The target is the ribonuclease P protein component from an unclassified Oleiphilus.

Target sequence: MTETSDKTFPKSIRLLNAKDYSEVFSSVDIKISTQFFLCLARKRHDTNPRLGIIVAKKNVRLAVNRNRVKRLLRESFRHHKQDIPSYDIVLLAKHSSNQAEAEKISKELQYVWRKLKQKAKS

Starting antibody Fv, numbered sequentially along each chain: VH: QVQLQQPGAELVQPGTSVRLSCKASGYGLTPDVTHWVKQRPGQGLEWIGEINLDDGKTNYNEKFKTKATLTVDKSSSTAYMQLSSLTSEDSAVYYCTRIEILVYGFAYWGQGTLVTVSA VL: DIQMTQSPASLSASVGETVTITCRASGNIDIIVAWYQQKQGKSPQLLVYNAADLLDGVPSRFSGSESGTQYSLKINSLQPEDFGSYYCQHDYNNIYTFGSGTKLELK

Folding the sequences together gives this model.
């Protein structure tokens, strides 16, 4: 049935459709820009955060690199979800993420989650 | 793909008001939020404010909060900016612009409306 | 109260030269930076987003960079079509601010 490696990103923790993404972009409460990512977040009423991922071909041309970045993003979100505040979060990968080392991406994502938590308390 | 249509020019009298339009059309990945930018002749760009066409929510540059009023006609996908109590300082080109989601920058611009406030 | 200072205000250069335009933020801030080109009588055109990412179709002689609170646009080997005005722009807490601009003129 479901394996943890394939099914670690359930519908309850992700943005599901174009409307979900558009609502974040239309009213962004928190913005965090790093070397590899742009994070846009909108406050939710529910108790769980949700993640939407944009790894556009314009920014990351090779499919293998897009899939790698998406996997690293989903894995980081899943591992840190308990510390991530209840926001709808869109992460956009910048061009610089193309061939960035997995360790650097993971460290930067940890920074994004900490910064998001800090900004949510202000 | 996304196009923002603005009238080319408006000639107006001091002390009056003018309402500028920006009609969005076409297909693209853009928030339904229109931004306005002022440029006086030979000068730089100044962000005036933004309006969400779905709910009419606005966010203004404090400098323009009493000069500009942003409204929408959702049914025609048109944003409006009214400039009040016009003076020569208001003579400028006024652009509307929108963010492209995939690049997250002002990628779509109207051609601008030249407002001339003549004595 | 974050200010962005763009310099220089004007710059004269010859075709083939390399030029750099800078914007400096007045403090440590989490900002989103873009660069725009505006040719005489035309609307601004986005060149660089996220400080360093080139929009498709922008020649590779353009590059953006950031270091601390300084953001730079570099144009290698200027071409005749590169003359015009350049603006940085930042987004901080949903307030959008353009730099004062740099007029790049043919020497």
């Amino acid at each position: 049935m479901t394996e943890t490696s394939d099914k670690t990103f359930p519908k309850s923790i992700r943005l599901l459709n174009a409307k979900d993404y558009s609502e974040v972009f239309s009213s962004v409460d928190i913005k965090i820009s790093t070397q590899f990512f742009l994070c846009l977040a909108r406050k939710r009423h529910d108790t769980n955060p949700r993640l939407g991922i944009i790894v556009a071909k314009k920014n990351v041309r090779l499919a293998v690199n897009r899939n790698r970045v998406k996997r690293l993003l989903r894995e980081s979100f899943r591992h840190h979800k308990q510390d991530i505040p209840s926001y709808d979060i869109v992460l956009l990968a910048k061009h610089s993420s193309n061939q960035a080392e997995a360790e650097k991406i993971s460290k930067e994502l940890q920074y994004v989650w900490r910064k998001l938590k800090q900004k949510a308390k202000s | 793909q996304v196009q923002l249509q603005q009238p080319g020019a408006e000639l107006v009298q001091p002390g009056t008001s003018v309402r500028l339009s920006c009609k969005a059309s076409g297909y693209g990945l853009t928030p339904d939020v229109t931004h306005w930018v002022k440029q006086r002749p030979g000068q730089g760009l100044e962000w005036i404010g933004e309006i969400n066409l779905d709910d009419g929510k606005t966010n203004y540059n404090e400098k323009f909060k009493t000069k500009a009023t942003l409204t929408v006609d959702k049914s025609s996908s048109t944003a409006y900016m009214q400039l009040s109590s016009l003076t020569s300082e208001d003579s400028a080109v006024y652009y509307c612009t929108r963010i492209e989601i995939l690049v997250y920058g002002f990628a779509y611009w109207g051609q601008g409306t030249l407002v001339t406030v003549s004595a | 109260d974050i200010q962005m200072t763009q310099s220089p205000a004007s710059l004269s250069a010859s075709v083939g030269e390399t030029v750099t335009i800078t914007c400096r933020a007045s403090g440590n801030i989490d900002i989103i930076v873009a660069w725009y080109q505006q040719k005489q009588g035309k609307s601004p055109q986005l060149l660089v987003y996220n400080a360093a990412d080139l929009l498709d179709g922008v020649p590779s002689r353009f590059s953006g960079s950031e270091s601390g609170t300084q953001y730079s646009l570099k144009i290698n080997s200027l071409q005749p079509e590169d003359f015009g005005s350049y603006y940085c722009q930042h987004d901080y807490n949903n307030i959008y601010t353009f730099g004062s601009g740099t007029k790049l003129e043919l020497k």

All structures and effects here come from computation, not experiment.

## Mutant 1

Heavy Asp54 and Asp55 have no steady target contact, while heavy Leu102 grazes target Ile54, Asn59 and Leu92. Could heavy Asp54Tyr, Asp55Asn and Leu102Gly cost the antibody some grip?

Result: No, the predicted grip tightens, and this becomes the parent. The new residues contribute little direct contact, but heavy Ile99 now packs against target Phe25, and light Asn50 against target Leu38. Glycine may let CDR-H3 settle differently.

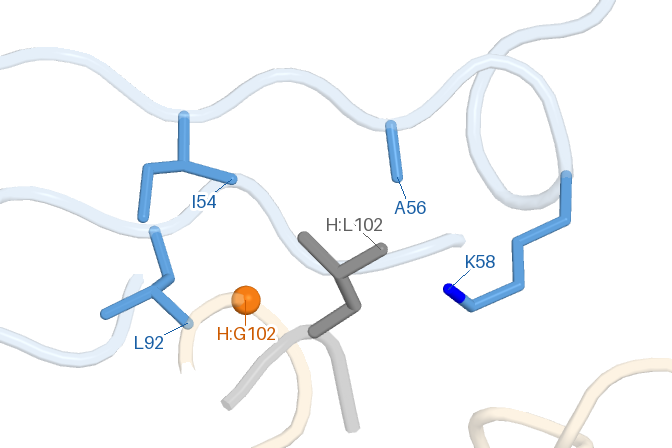
Heavy Leu102Gly near target Ile54, Lys58 and Leu92, with the old side chain gray, the new orange and the target blue. These views use one predicted model apiece and draw its polar contacts as dashes; the text follows the consensus of the predictions, so the two can differ.

## Mutant 2

Heavy Asp32 brushes target Ser22, heavy Ile99 rests on target Phe25, and heavy Val103 lacks steady contact. How does heavy Asp32Pro, Ile99Tyr and Val103Ile fare against the parent?

Result: Far worse, with no reliable pose predicted. Proline could distort CDR-H1, or tyrosine could crowd the interface.

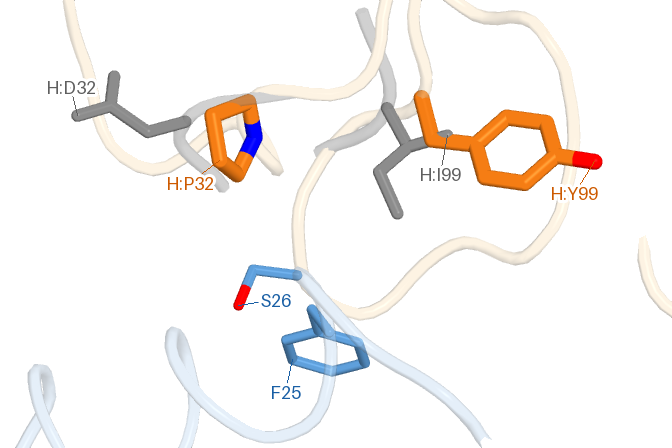
Heavy Asp32Pro and Ile99Tyr near target Phe25 and Ser26.

## Mutant 3

Heavy Asn52 grazes target Ser26, heavy Ile101 packs against target Ser22 and Phe25, and heavy Gly102 skims target Phe25, Ile54 and Leu92. Does heavy Asn52Ser, Ile101His and Gly102Phe retain less affinity than the parent?

Result: No, it is predicted to hold more, and becomes the parent. Heavy His101 keeps the Phe25 contact, and heavy Phe102 meets target Ile54. Heavy Tyr54 and Lys57 gain hydrogen bonds to target Glu23 and Ser27, respectively. These gains apparently outweigh packing lost by heavy Pro31 and Ile99.

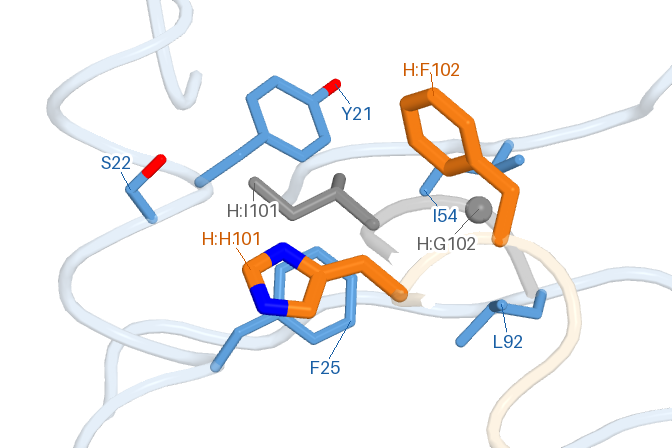
Heavy Ile101His and Gly102Phe near target Ser22, Phe25 and Ile54.

## Mutant 4

Heavy Tyr54, His101 and Phe102 contact target Glu23, Phe25 and Ile54, respectively. Does reverting them with heavy Tyr54Asp, His101Ile and Phe102Gly lose affinity?

Result: Yes, predicted affinity falls. Heavy Ile101 still packs against Phe25, but the Glu23 contact disappears and the Ile54 contact fades. A short, negative aspartate is probably a poor partner for glutamate.

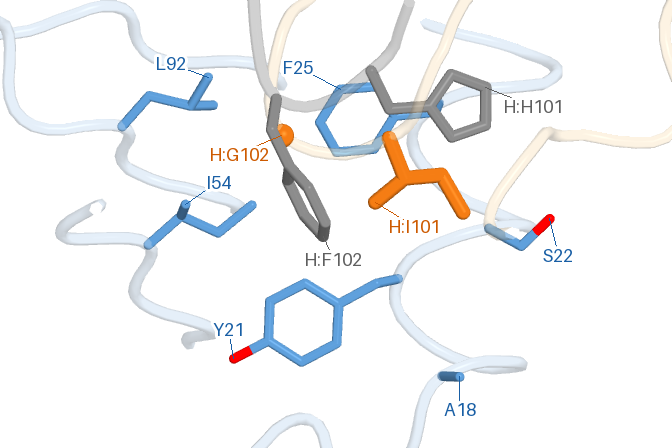
Heavy His101Ile and Phe102Gly near target Ser22, Phe25 and Ile54.

## Mutant 5

Heavy Tyr54 hydrogen-bonds to target Glu23. Heavy Tyr104 lies against target Phe25, Lys31, Leu38 and Leu40 and hydrogen-bonds to Lys31. Light Asp53 brushes target Asn59, Lys94 and His95. What do heavy Tyr54Trp, heavy Tyr104Phe and light Asp53Tyr do to affinity?

Result: Predicted affinity drops sharply, and no credible pose emerges. Phenylalanine lacks the hydroxyl for bonding to Lys31, though the two bulkier substitutions could also be responsible.

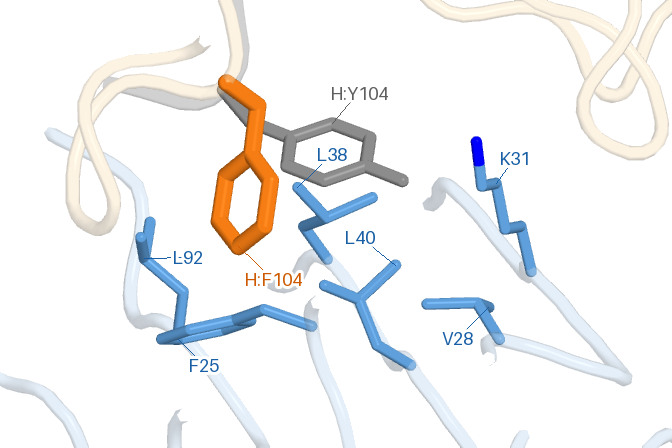
Heavy Tyr104Phe near target Phe25, Lys31, Leu38 and Leu40.

## Mutant 6

Heavy Val33 packs against target Ser26, heavy Tyr104 covers the patch around target Leu38, and light Tyr49 hydrogen-bonds to target Asn59. Would heavy Val33Ile, heavy Tyr104Glu and light Tyr49Leu disrupt binding?

Result: Yes, severely in the prediction, which finds no dependable pose. Glutamate likely suits the greasy patch poorly, and leucine's side chain cannot hydrogen-bond to Asn59.

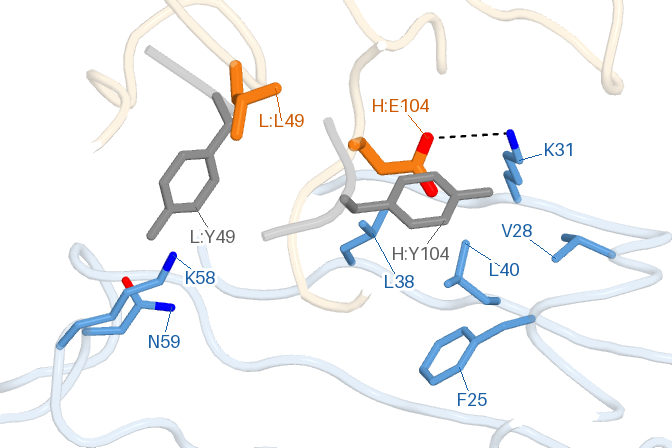
Heavy Tyr104Glu and light Tyr49Leu near target Lys31, Leu38, Leu40 and Asn59.

## Mutant 7

Heavy His101 rests on target Phe25, while heavy Thr34 and Gly105 make no lasting contact. Could heavy Thr34Ser, His101Ile and Gly105Glu weaken the grip?

Result: Yes, the modelled grip loosens. Heavy Ile101 keeps the Phe25 contact and heavy Glu100 gains a salt bridge to target Lys58, but heavy Tyr104 loses its Phe25 packing and Lys31 hydrogen bond. Replacing the neighbouring glycine may disturb that tyrosine.

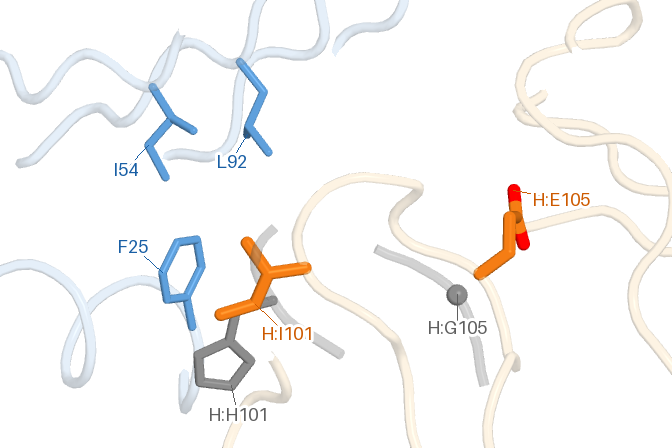
Heavy His101Ile and Gly105Glu near target Phe25, Ile54 and Leu92.

## Mutant 8

Light Ile32 packs against target Lys31 and Leu38, light Asp53 skims the area around target Lys94, and light Asp56 leans on target Lys58. How does light Ile32Met, Asp53Tyr and Asp56Gln compare with the parent?

Result: It fares far worse, with no convincing predicted pose. Removing two negative charges near lysines may hurt, and Asp53Tyr also appears in the similarly unsettled mutant 5.

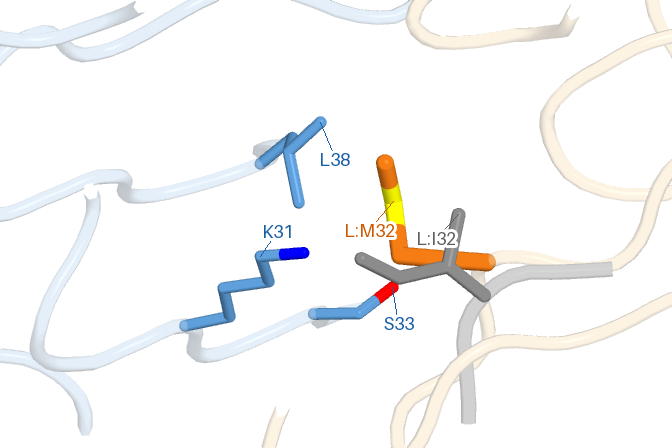
Light Ile32Met, laid onto the parent's pose, near target Lys31, Ser33 and Leu38.

## Mutant 9

Heavy Leu29 has no steady target contact, while heavy His101 and Phe102 meet target Phe25 and Ile54. Does heavy Leu29Ser, His101Ile and Phe102Gly retain less affinity?

Result: Yes, far less is predicted. Heavy Ile101 stays on Phe25 and heavy Gly102 only grazes Ile54, much as in mutant 4. The contacts do not explain the larger loss; heavy Leu29 may support CDR-H1 from within.

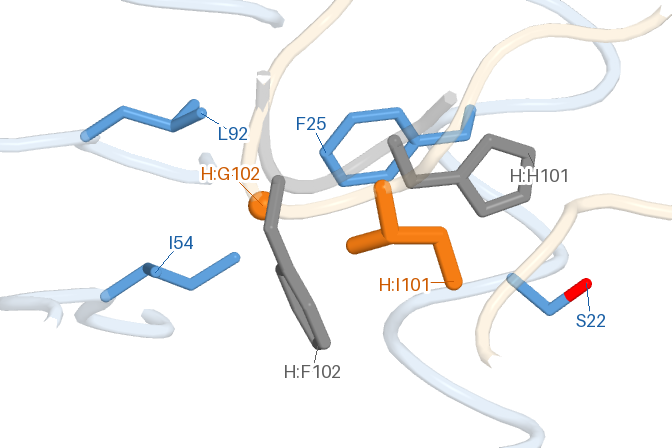
Heavy His101Ile and Phe102Gly near target Phe25, Ile54 and Leu92.

## Mutant 10

Heavy His101 and Phe102 sit against target Phe25 and Ile54, and light Asp53 brushes target Asn59, Lys94 and His95. Do heavy His101Gln, heavy Phe102Tyr and light Asp53Ile cost affinity?

Result: Yes, the computed loss is large. Both heavy-chain contacts survive, and light Ile53 grazes only Asn59. Such small shifts explain little, though the lost negative charge may matter.

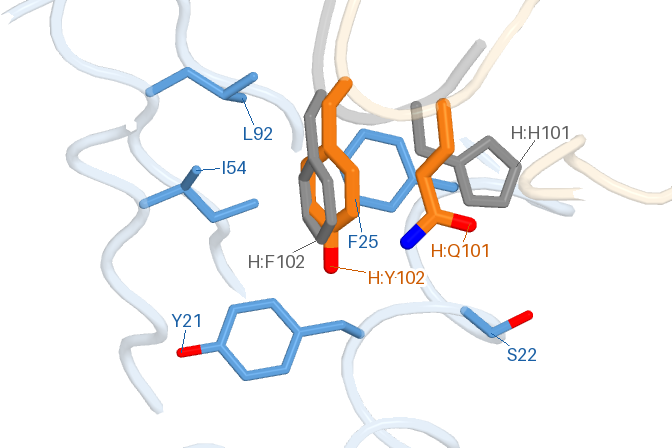
Heavy His101Gln and Phe102Tyr near target Phe25, Ile54 and Leu92.

## Mutant 11

Heavy Tyr104 spans target Phe25, Lys31, Leu38 and Leu40. Light Asp30 forms a salt bridge with target Lys119, and light Asn94 hydrogen-bonds to target Lys31 and the Val28 backbone. How do heavy Tyr104Thr, light Asp30Ser and light Asn94Ser affect affinity?

Result: Predicted affinity decreases steeply. The pose shifts, heavy Thr104 hardly reaches Leu38, and the salt bridge and Val28 bond vanish. Light Ser94 keeps the Lys31 bond, but these smaller side chains probably leave too much uncovered.

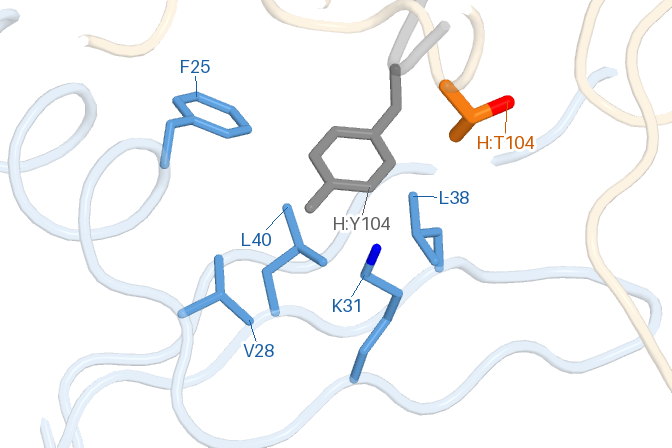
Heavy Tyr104Thr near target Phe25, Lys31, Leu38 and Leu40.

## Mutant 12

Heavy Glu100 lacks steady contact, heavy Phe102 packs against target Ile54, and heavy Val103 grazes target Lys58. Would heavy Glu100Asp, Phe102Gly and Val103Ile disrupt binding?

Result: No, predicted binding improves, making this the parent. Heavy Asp100 forms a salt bridge with Lys58, heavy Ile103 packs against the same lysine, and the heavy Gly102 backbone hydrogen-bonds to target Asn59. Heavy Ser52 also bonds to target Ser26. Engaging both the charge and the hydrocarbon stem of Lys58 plausibly helps offset the lost Ile54 packing.

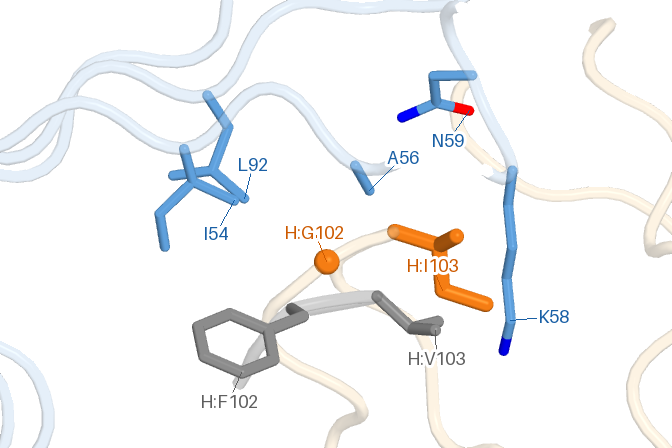
Heavy Phe102Gly and Val103Ile near target Ile54, Lys58 and Asn59.

## Mutant 13

Heavy Tyr54 lies along target Lys19, Ser22 and Glu23, hydrogen-bonding to the last. Heavy His101 and Ile103 rest on target Phe25 and Lys58. Could heavy Tyr54Lys, His101Ile and Ile103Val cost some grip?

Result: Yes, the predicted grip loosens. Heavy Lys54 forms a salt bridge with Glu23 but covers less of the helix, and heavy Ile101 stays on Phe25. Heavy Val103 only brushes Lys58, and heavy Ser52 loses target Ser26. The new charge pair apparently cannot repay these losses.

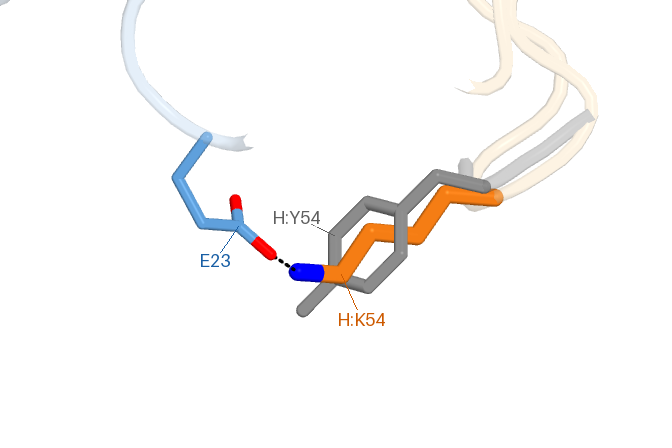
Heavy Tyr54Lys beside target Glu23, with the parent laid onto the new pose.

## Mutant 14

Heavy Tyr104 packs against target Lys31, Leu38 and Leu40, and both it and light Tyr96 hydrogen-bond to Lys31. Light Asp30 pairs with target Lys115 and Lys119. How does heavy Tyr104Gln with light Asp30Trp and Tyr96Gln fare?

Result: Far worse in the prediction. The pose shifts, although heavy Gln104 keeps the Lys31 bond and both leucine contacts. Light Trp30 trades its salt bridges for target Ser33, Thr34 and Gln35, and light Gln96 scarcely reaches Lys31. The lost polar contacts likely contribute.

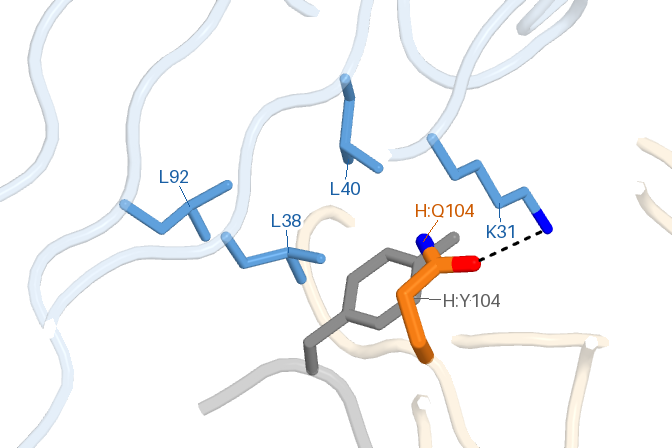
Heavy Tyr104Gln near target Lys31, Leu38 and Leu40.

## What the target wants

Mutant 12 is the best design, predicted to bind far better than the start. It carries heavy Asn52Ser, Asp54Tyr, Asp55Asn, Glu100Asp, Ile101His, Leu102Gly and Val103Ile.

Final sequence: VH: QVQLQQPGAELVQPGTSVRLSCKASGYGLTPDVTHWVKQRPGQGLEWIGEISLYNGKTNYNEKFKTKATLTVDKSSSTAYMQLSSLTSEDSAVYYCTRIDHGIYGFAYWGQGTLVTVSA VL: DIQMTQSPASLSASVGETVTITCRASGNIDIIVAWYQQKQGKSPQLLVYNAADLLDGVPSRFSGSESGTQYSLKINSLQPEDFGSYYCQHDYNNIYTFGSGTKLELK

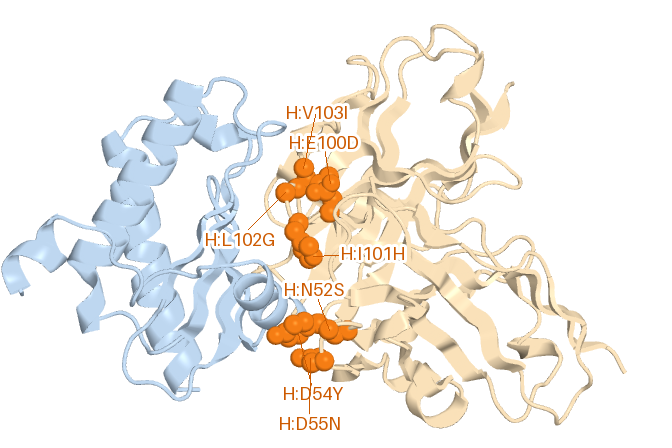
The final complex, with the target pale blue, the antibody pale orange and the changed side chains as orange spheres.

No substitution is tested alone, so individual roles remain inferences. The predictions favor surrounding target Lys31 with heavy Tyr104 and light Asp91, Asn94 and Tyr96, with the heavy tyrosine also covering target Leu38 and Leu40. They favor acids near the other lysines: light Asp30 for target Lys115 and Lys119, and heavy Asp100, backed by hydrophobic Ile103, for target Lys58.

Along the target's helix, they favor rings at heavy 54 and 101, tyrosine for Glu23 and histidine for Phe25, with a small heavy Ser52 for Ser26. Heavy 102 accommodates phenylalanine or glycine, depending on its neighbours.

The predictions argue against replacing heavy Tyr104, heavy His101, light Asp30 or light Asp53, since every mutant that does so falls behind its parent. They also suggest caution with heavy Leu29 and Gly105, which may shape the loops without steadily touching the target.